The starting design is an antibody Fv set against a largely helical face of its target, a RimJ/RimL family protein N-acetyltransferase from Actinomycetes.

Target: MIWTVATATGRLVVREQLEPDDEPGLLELFAACDDWFEATTGGPSGPGDVQSLFYALPEGASFEDKRLFTIRDGEKIVGLIDAVLGHPHRTAVAVGLFLVAPSHRGRGVGAAVARVLLDEARESGLDTVTASAHNAWPPGQAFLRTLGFTVGPPAEPSGNRATAAGETPARRATLTLQP

Starting design: VH: QVQLQESGPGLVAPSQSLSITCTVSGFSAGDFPINWVRQPPGKGLEWLGMIFFGGGVYYNSALKSRLSISKDNSKSQVFLKMNSLHTDDTARYYCARVYFASIEYWGQGTTVTVSS VL: DIVLTQSPASLSASVGETVTITCRASGNSKKYLAWYQQKQGKSPQLLVYYTSYLADGVPSRFSGSGSGTQYSLKINSLQPDDFGSYYCQHASSSTTFGGGTKLEIK

The two are predicted to dock like this:
Amino acid sequence: MIWTVATATGRLVVREQLEPDDEPGLLELFAACDDWFEATTGGPSGPGDVQSLFYALPEGASFEDKRLFTIRDGEKIVGLIDAVLGHPHRTAVAVGLFLVAPSHRGRGVGAAVARVLLDEARESGLDTVTASAHNAWPPGQAFLRTLGFTVGPPAEPSGNRATAAGETPARRATLTLQP
Amino acid sequence: QVQLQESGPGLVAPSQSLSITCTVSGFSAGDFPINWVRQPPGKGLEWLGMIFFGGGVYYNSALKSRLSISKDNSKSQVFLKMNSLHTDDTARYYCARVYFASIEYWGQGTTVTVSS
Amino acid sequence: DIVLTQSPASLSASVGETVTITCRASGNSKKYLAWYQQKQGKSPQLLVYYTSYLADGVPSRFSGSGSGTQYSLKINSLQPDDFGSYYCQHASSSTTFGGGTKLEIK
């Protein structure tokens, strides 16, 4: 699916699903976001960070319900969103990553894109959005609060995945969608 | 010059444990997911598990209770351990590097025979 | 986990023929489906990834297609070097292989 979003930086395109030709642009996005990677993982981004987008699923989630979105300014990838539908329950969606390039931060781009996608979730009959906000990345916590999320305390990672070295604790944030 | 090479015990007795080392070169094991795959003689490919970038591990659910995958990035090595071996575990064992949900580089494999 | 059902299990064909191998997924694989060739005594080699992208060095007579739960590998104008086994594969937090197709010279 494709959405056009009017923002202060112009019209941006949000596209669902990654393709092999997107990898160079994703590597550039991640390199531009090394401030986030340093704060949350203890080091800069690498090639494996793009590859891990395909493998990260919460326990009990199905690959069929995984949704990956790029935010695009022309041909340039300026953002990435990783979500899982139907988790932790059937009418919920869990957002594991919402990343915006520094060139597009602080101008309402993230909020404009998020509101379009939240409207789509509401229209699809979803009632809850959960998100992860790293304890070591306050801008992410502030962003979620601006969208009306309640940001909780730091939590232990769940599921079958072992915690990676250098990974910081995340906070569970929750938003109830109103009909 | 991406390379992966498996080293294992060759012959192992039933009920014992199997340990295989995958040595990688031309890339860092900390930058790419590494799969373990096996192939019994005359049969198809069976995925065993994957250790990805940050050290998290996914296992084949049918084998999970017997498997352990780990790595040592300083030695450029990834390890597979399997406990409580049966003769059905006789296979060629591969380590392999992942790219875009696919397995682009395979080791040569090492044959492990489980026999008394 | 997605289960892959590959057909046929074996196939006999002559040099110069065109063959098609199919892979059915138990759920939507979203085109994250790959094909591998394995020659006797050798490691598998990637042929096709993301349904239709050819790996480096793979001849254009190989092609992949499909979407959702239905995928195919087509080999035009079979060459002697094409005989061997073929596997489809899907990966996410787990990796699944099809049961394989053995392609033999007739």

All structures and outcomes here come from computation, with nothing measured by experiment. Binder residues carry H: (heavy) or L: (light) and are numbered sequentially along each chain; target residues have no prefix.

From CDR-H3, H:F100 nestles among L18, E19, P20 and F54, while H:Y99 hydrogen-bonds to E23. The other heavy loops cover P47, G48 and Y55. The light chain lays tyrosines along Q17 to D21, and L:K30 reaches the backbone around E64.

## Variant 1

Q: Is H:Y99F + L:K31L + L:Y50T predicted to be enhancing, neutral or detrimental for affinity?

A: Strongly detrimental, so the start remains the running best. H:Y99 loses the hydroxyl suited to bonding with E23, and L:Y50 loses the side chain that bonded to Q17 and covered E19 and P20. L:K31 only grazed Q17. The new complex cannot be placed reliably, so blaming those losses is only an inference.

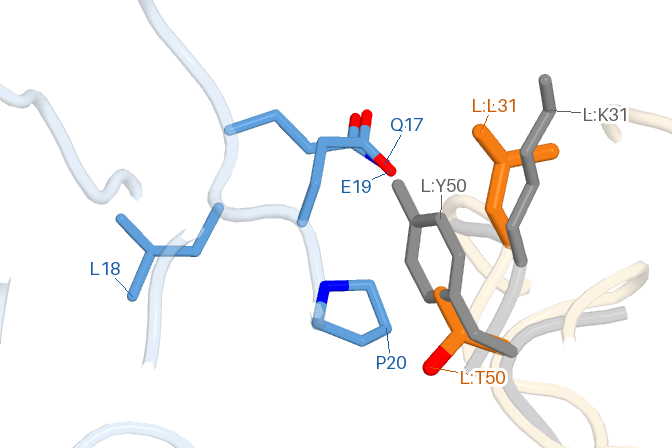
L:Y50T and L:K31L near Q17 to P20, with old side chains gray, new ones orange and target residues blue. Each close-up shows one of several predicted models, with close polar atoms joined by dashes; some don't hold up in repeat predictions, and the text doesn't count them.

## Variant 2

Q: Is H:F53T + L:K30H better, worse or the same for predicted binding?

A: About the same, and it is not kept. H:T53 trades contact with D49 for a hydrogen bond to S52. L:H30 holds on to Q17 and E64 but loses the lysine's bonds to the F63 and K66 backbone. Gains and losses may cancel.

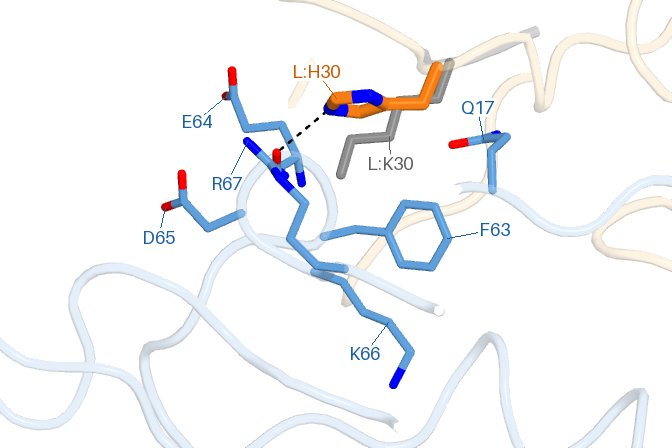
L:K30H beside Q17 and F63 to R67.

## Variant 3

Q: Can H:F53H + H:F100W + L:K30R be regarded as beneficial for engaging the target?

A: Yes, it is predicted to help, and becomes the running best. H:W100 keeps the phenylalanine's contacts, reaches V50 and hydrogen-bonds to E23, as suits a larger ring with an NH donor. H:H53 replaces nonpolar contact at G48 and D49 with hydrogen bonds to D49 and S52. L:R30 gains a salt bridge to E16, though it remains near the positive R67. No change can be credited alone.

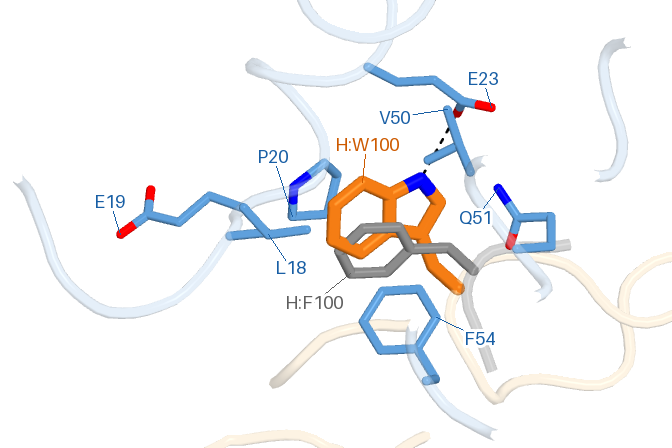
H:F100W among L18, P20, E23, V50 and F54.

## Variant 4

Q: Is L:S93D expected to bind more tightly or more loosely than the running best?

A: Neither, so serine stays. It only skimmed S62 to E64, whereas aspartate hydrogen-bonds to the F63 backbone. Neighbouring L:S92 loses its bond to E64, which may offset the gain.

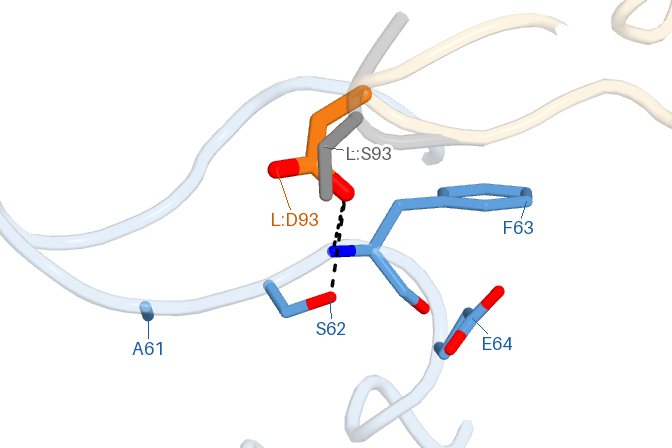
L:S93D next to S62, F63 and E64.

## Variant 5

Q: What is the predicted effect of H:G54D + L:S93D on complex formation?

A: Essentially none, and both are dropped. Where glycine hardly met the target, H:D54 forms a salt bridge with R161 and touches A164. L:D93 now rests against L57, and the bond from L:S92 to E64 again disappears. A peripheral salt bridge may do little more than repay the cost of shedding water.

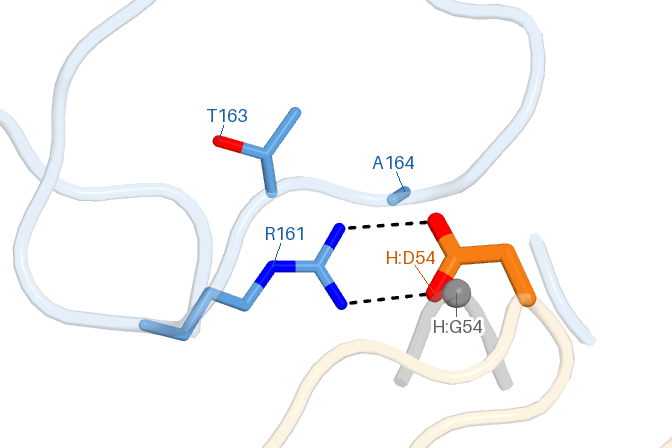
H:G54D with R161, T163 and A164.

## Variant 6

Q: Would L:Y32P + L:Y50R + L:S93Y make a stronger or weaker binder?

A: Much weaker, by prediction, and it is discarded. L:Y32 lay against F54 and F63, while proline only brushes F63. Nearby L:R30 loses its bonds to Q17 and K66, suggesting that proline disturbs the loop. L:R50 keeps L18 and P20 but gives up Q17 and E19, and L:Y93 finds no lasting partner.

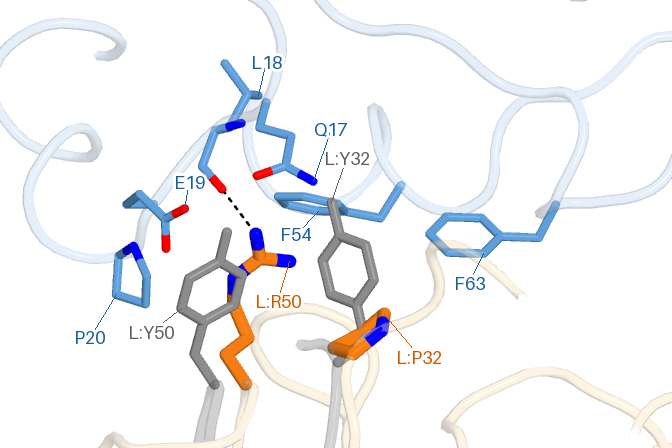
L:Y50R and L:Y32P with Q17 to P20, F54 and F63.

## Variant 7

Q: How would you classify H:W100Q + L:Y50L: enhancing, neutral or detrimental?

A: Detrimental to predicted affinity, so both rings stay. Glutamine still hydrogen-bonds to E23 but lacks the tryptophan's contact with L18, E19 and V50. Leucine touches P20 without the tyrosine's bonds to Q17 and L18. This patch seems to favor broad side chains that can also donate hydrogen bonds.

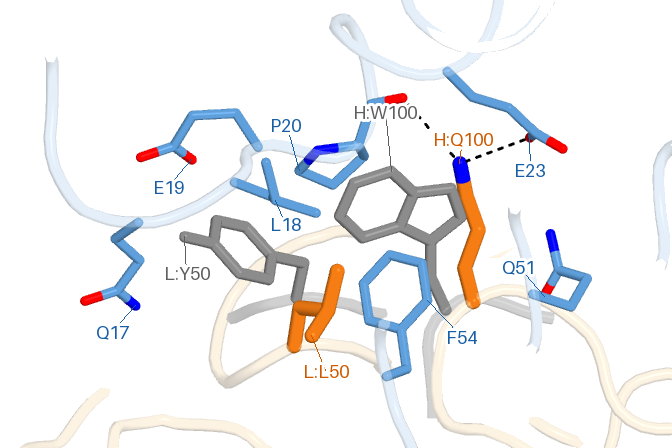
H:W100Q and L:Y50L around Q17 to P20, E23 and F54.

## Variant 8

Q: Is L:Y32F + L:Y50R better than the running best, worse or the same?

A: About the same in predicted binding, and it is not adopted. L:F32 preserves contact with F54 and F63, so the hydroxyl looks dispensable. L:R50 exchanges the Q17 bond for a salt bridge with E19. Since arginine is tolerated here, it is unlikely to explain variant 6 by itself.

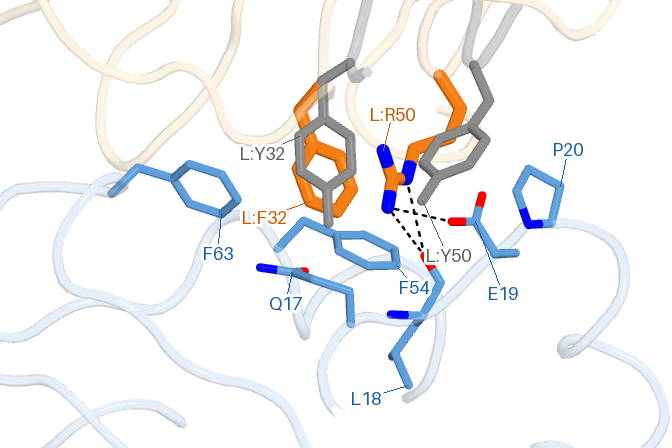
L:Y50R and L:Y32F with Q17 to P20, F54 and F63.

## Variant 9

Q: Does H:G55T + L:Y50R + L:S93W benefit engagement of the target?

A: No, it is computed to be detrimental and is set aside. L:R50 again pairs with E19, L:W93 reaches L57, and H:T55 makes no stable contact where glycine grazed T163. Elsewhere, H:F52 leaves Y55 and H:H53 loses its S52 bond. Added bulk or the lost glycine may shift the loops.

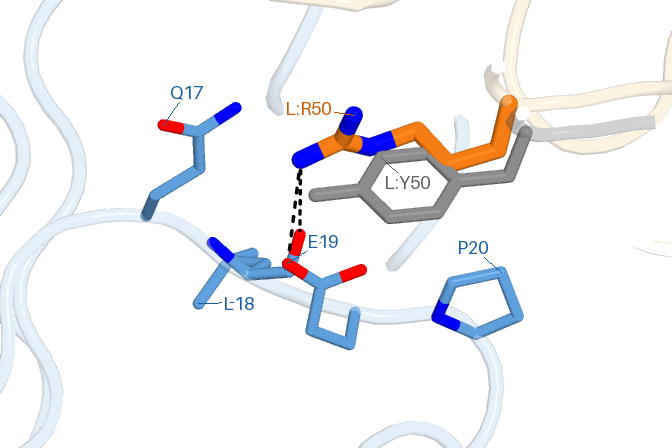
L:Y50R beside Q17, L18, E19 and P20.

## Variant 10

Q: Does H:I34V tighten or loosen modelled binding?

A: Neither, and isoleucine stays. Neither side chain has lasting contact with the target. The bond from H:H53 to S52 drops out at no evident cost.

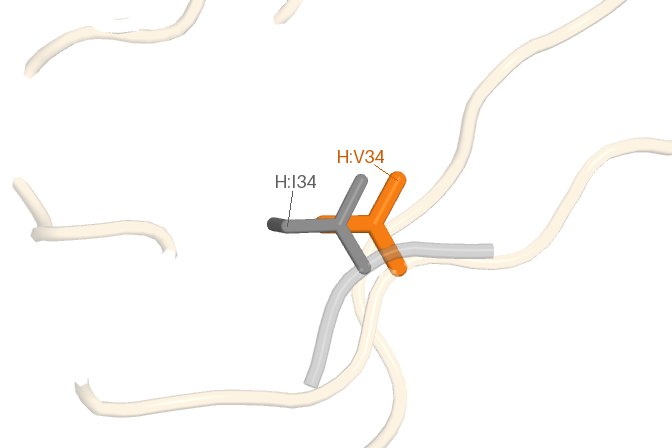
H:I34V, with no target residue close enough to draw.

## Variant 11

Q: What does H:H53L do to complex formation?

A: It is predicted to leave it about unchanged, so histidine remains. Leucine leans on S52 in place of hydrogen-bonding to D49 and S52. Those bonds therefore seem unlikely to be the main source of the gain in variant 3.

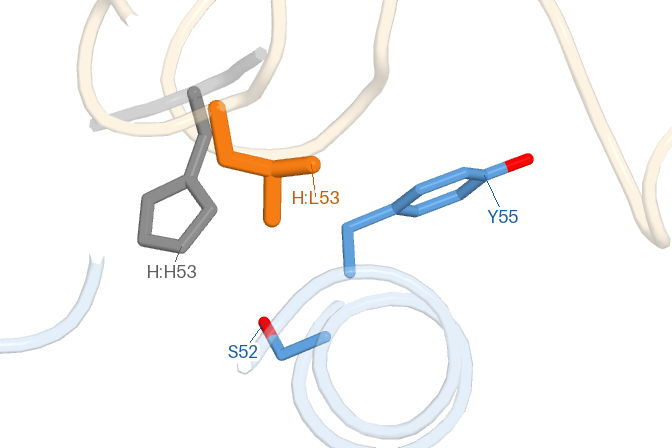
H:H53L near S52 and Y55, with the old binder laid onto the new pose.

## Variant 12

Q: With H:V98F, would you expect a stronger or weaker binder?

A: Neither; the prediction is comparable, and valine stays. Valine scarcely reached Y55, while phenylalanine meets both F54 and Y55. The contacts do not explain why this brings no gain.

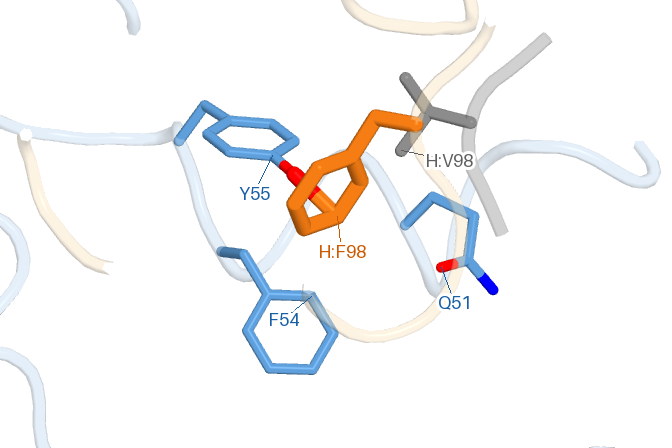
H:V98F with Q51, F54 and Y55.

## Variant 13

Q: Is H:A101L enhancing, neutral or detrimental for computed affinity?

A: Enhancing, and it joins the running best. Alanine only brushed Y55, but leucine settles against F54, Y55 and F63, and H:P33 also gains contact with Y55. This lone change earns the credit, probably by filling a hydrophobic gap among the target's rings.

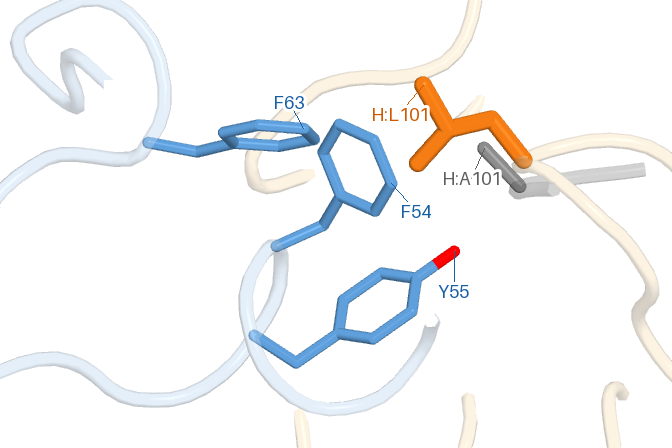
H:A101L against F54, Y55 and F63.

## Variant 14

Q: Does H:V98D + L:S92G bind better, worse or the same?

A: Better, by prediction, and both are carried forward. H:D98 turns a glancing touch on Y55 into close contact and a hydrogen bond, a natural pairing of carboxylate and tyrosine. L:G92 gives up the serine's bond to E64 but may let its loop relax. H:F32 and H:F52 gain contacts, while H:W100 loses its backbone bond to Q51. Either change could be responsible.

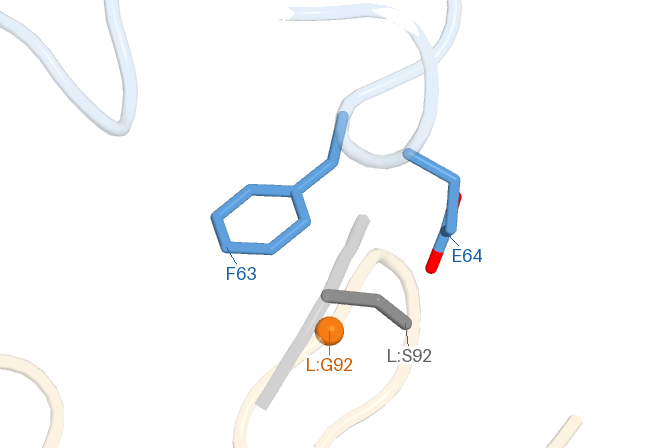
L:S92G beside F63 and E64.

## Variant 15

Q: Can H:V57T be counted as beneficial for engagement?

A: No, it is predicted to be inconsequential and is left out. Neither valine nor the similarly shaped threonine holds a target contact, so the new hydroxyl presumably has little to offer.

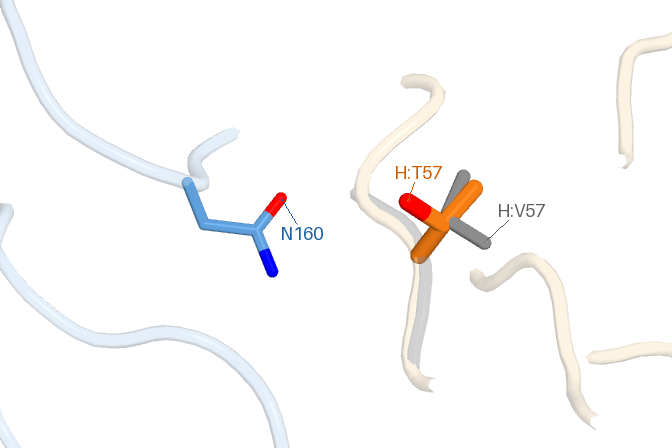
H:V57T near N160.

## Variant 16

Q: Would H:D31E + L:Y49G + L:G92F bind more tightly or more loosely?

A: Far more loosely in the model, so the running best stands. H:E31 still meets P47 but loses the backbone bond to G48. L:G49 removes the ring that rested on P20. L:F92 reaches F63 while H:L101 loses it, hinting at competition for that surface. The blame cannot be divided among them.

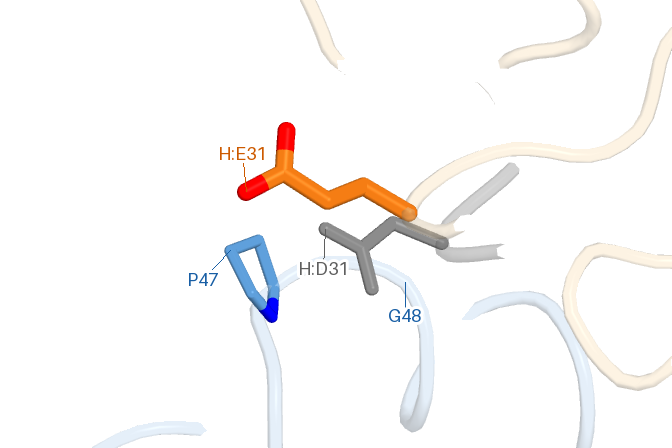
H:D31E next to P47 and G48.

## Variant 17

Q: How is H:F32Y predicted to affect complex formation?

A: Hardly at all, and phenylalanine stays. Both rings lie against P47 and G48, and the added hydroxyl finds no hydrogen bond to the target.

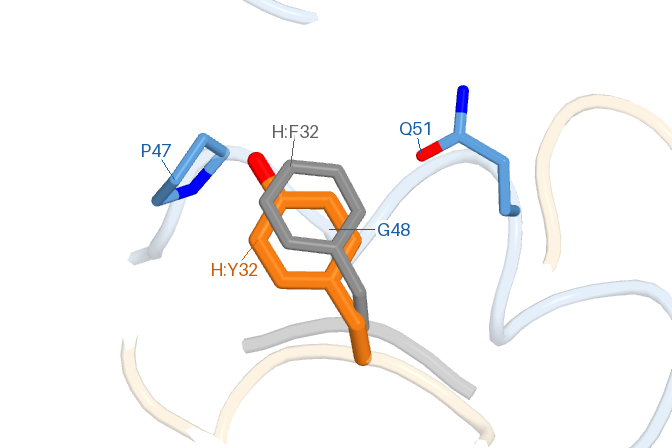
H:F32Y with P47, G48 and Q51.

## What this target wants

The overall best is variant 14, carrying H:F53H + H:V98D + H:F100W + H:A101L + L:K30R + L:S92G. It is predicted to bind far better than the start, with a confidently modelled interface.

Final design: VH: QVQLQESGPGLVAPSQSLSITCTVSGFSAGDFPINWVRQPPGKGLEWLGMIFHGGGVYYNSALKSRLSISKDNSKSQVFLKMNSLHTDDTARYYCARDYWLSIEYWGQGTTVTVSS VL: DIVLTQSPASLSASVGETVTITCRASGNSRKYLAWYQQKQGKSPQLLVYYTSYLADGVPSRFSGSGSGTQYSLKINSLQPDDFGSYYCQHAGSSTTFGGGTKLEIK

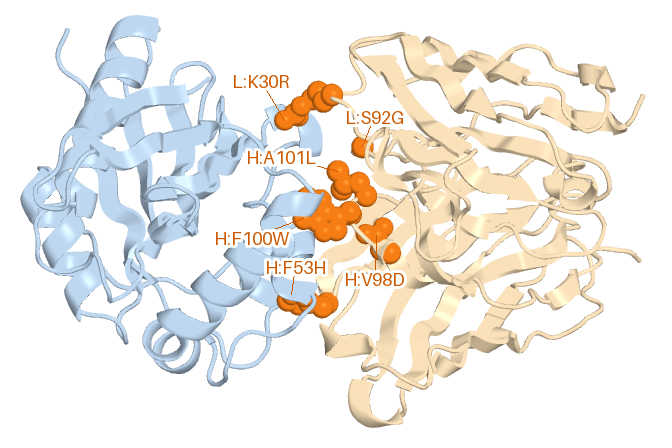
The final complex, with the target pale blue, the binder pale orange and side chains that differ from the start as orange spheres.

The predictions favor hydrophobic cover for F54, Y55 and F63. Leucine at H:101 is the clearest lesson, supported by an aromatic ring at L:32. Around L18 to E23, they favor large side chains with hydrogen-bond donors: H:W100, H:Y99 and L:Y50, with L:Y49 and L:Y53 flanking P20. Arginine at L:50 is tolerated in one combination but never part of a gain. H:D98, L:R30 and L:G92 belong to improved designs, though none is tested alone.

H:53 accepts varied chemistry, and new polar contacts from H:54 or L:93 bring no predicted benefit. The combinations to avoid strip rings from the P20 patch, put proline at L:32, or place bulky aromatics at L:92 or L:93, with the caution that each of these appears only alongside other changes.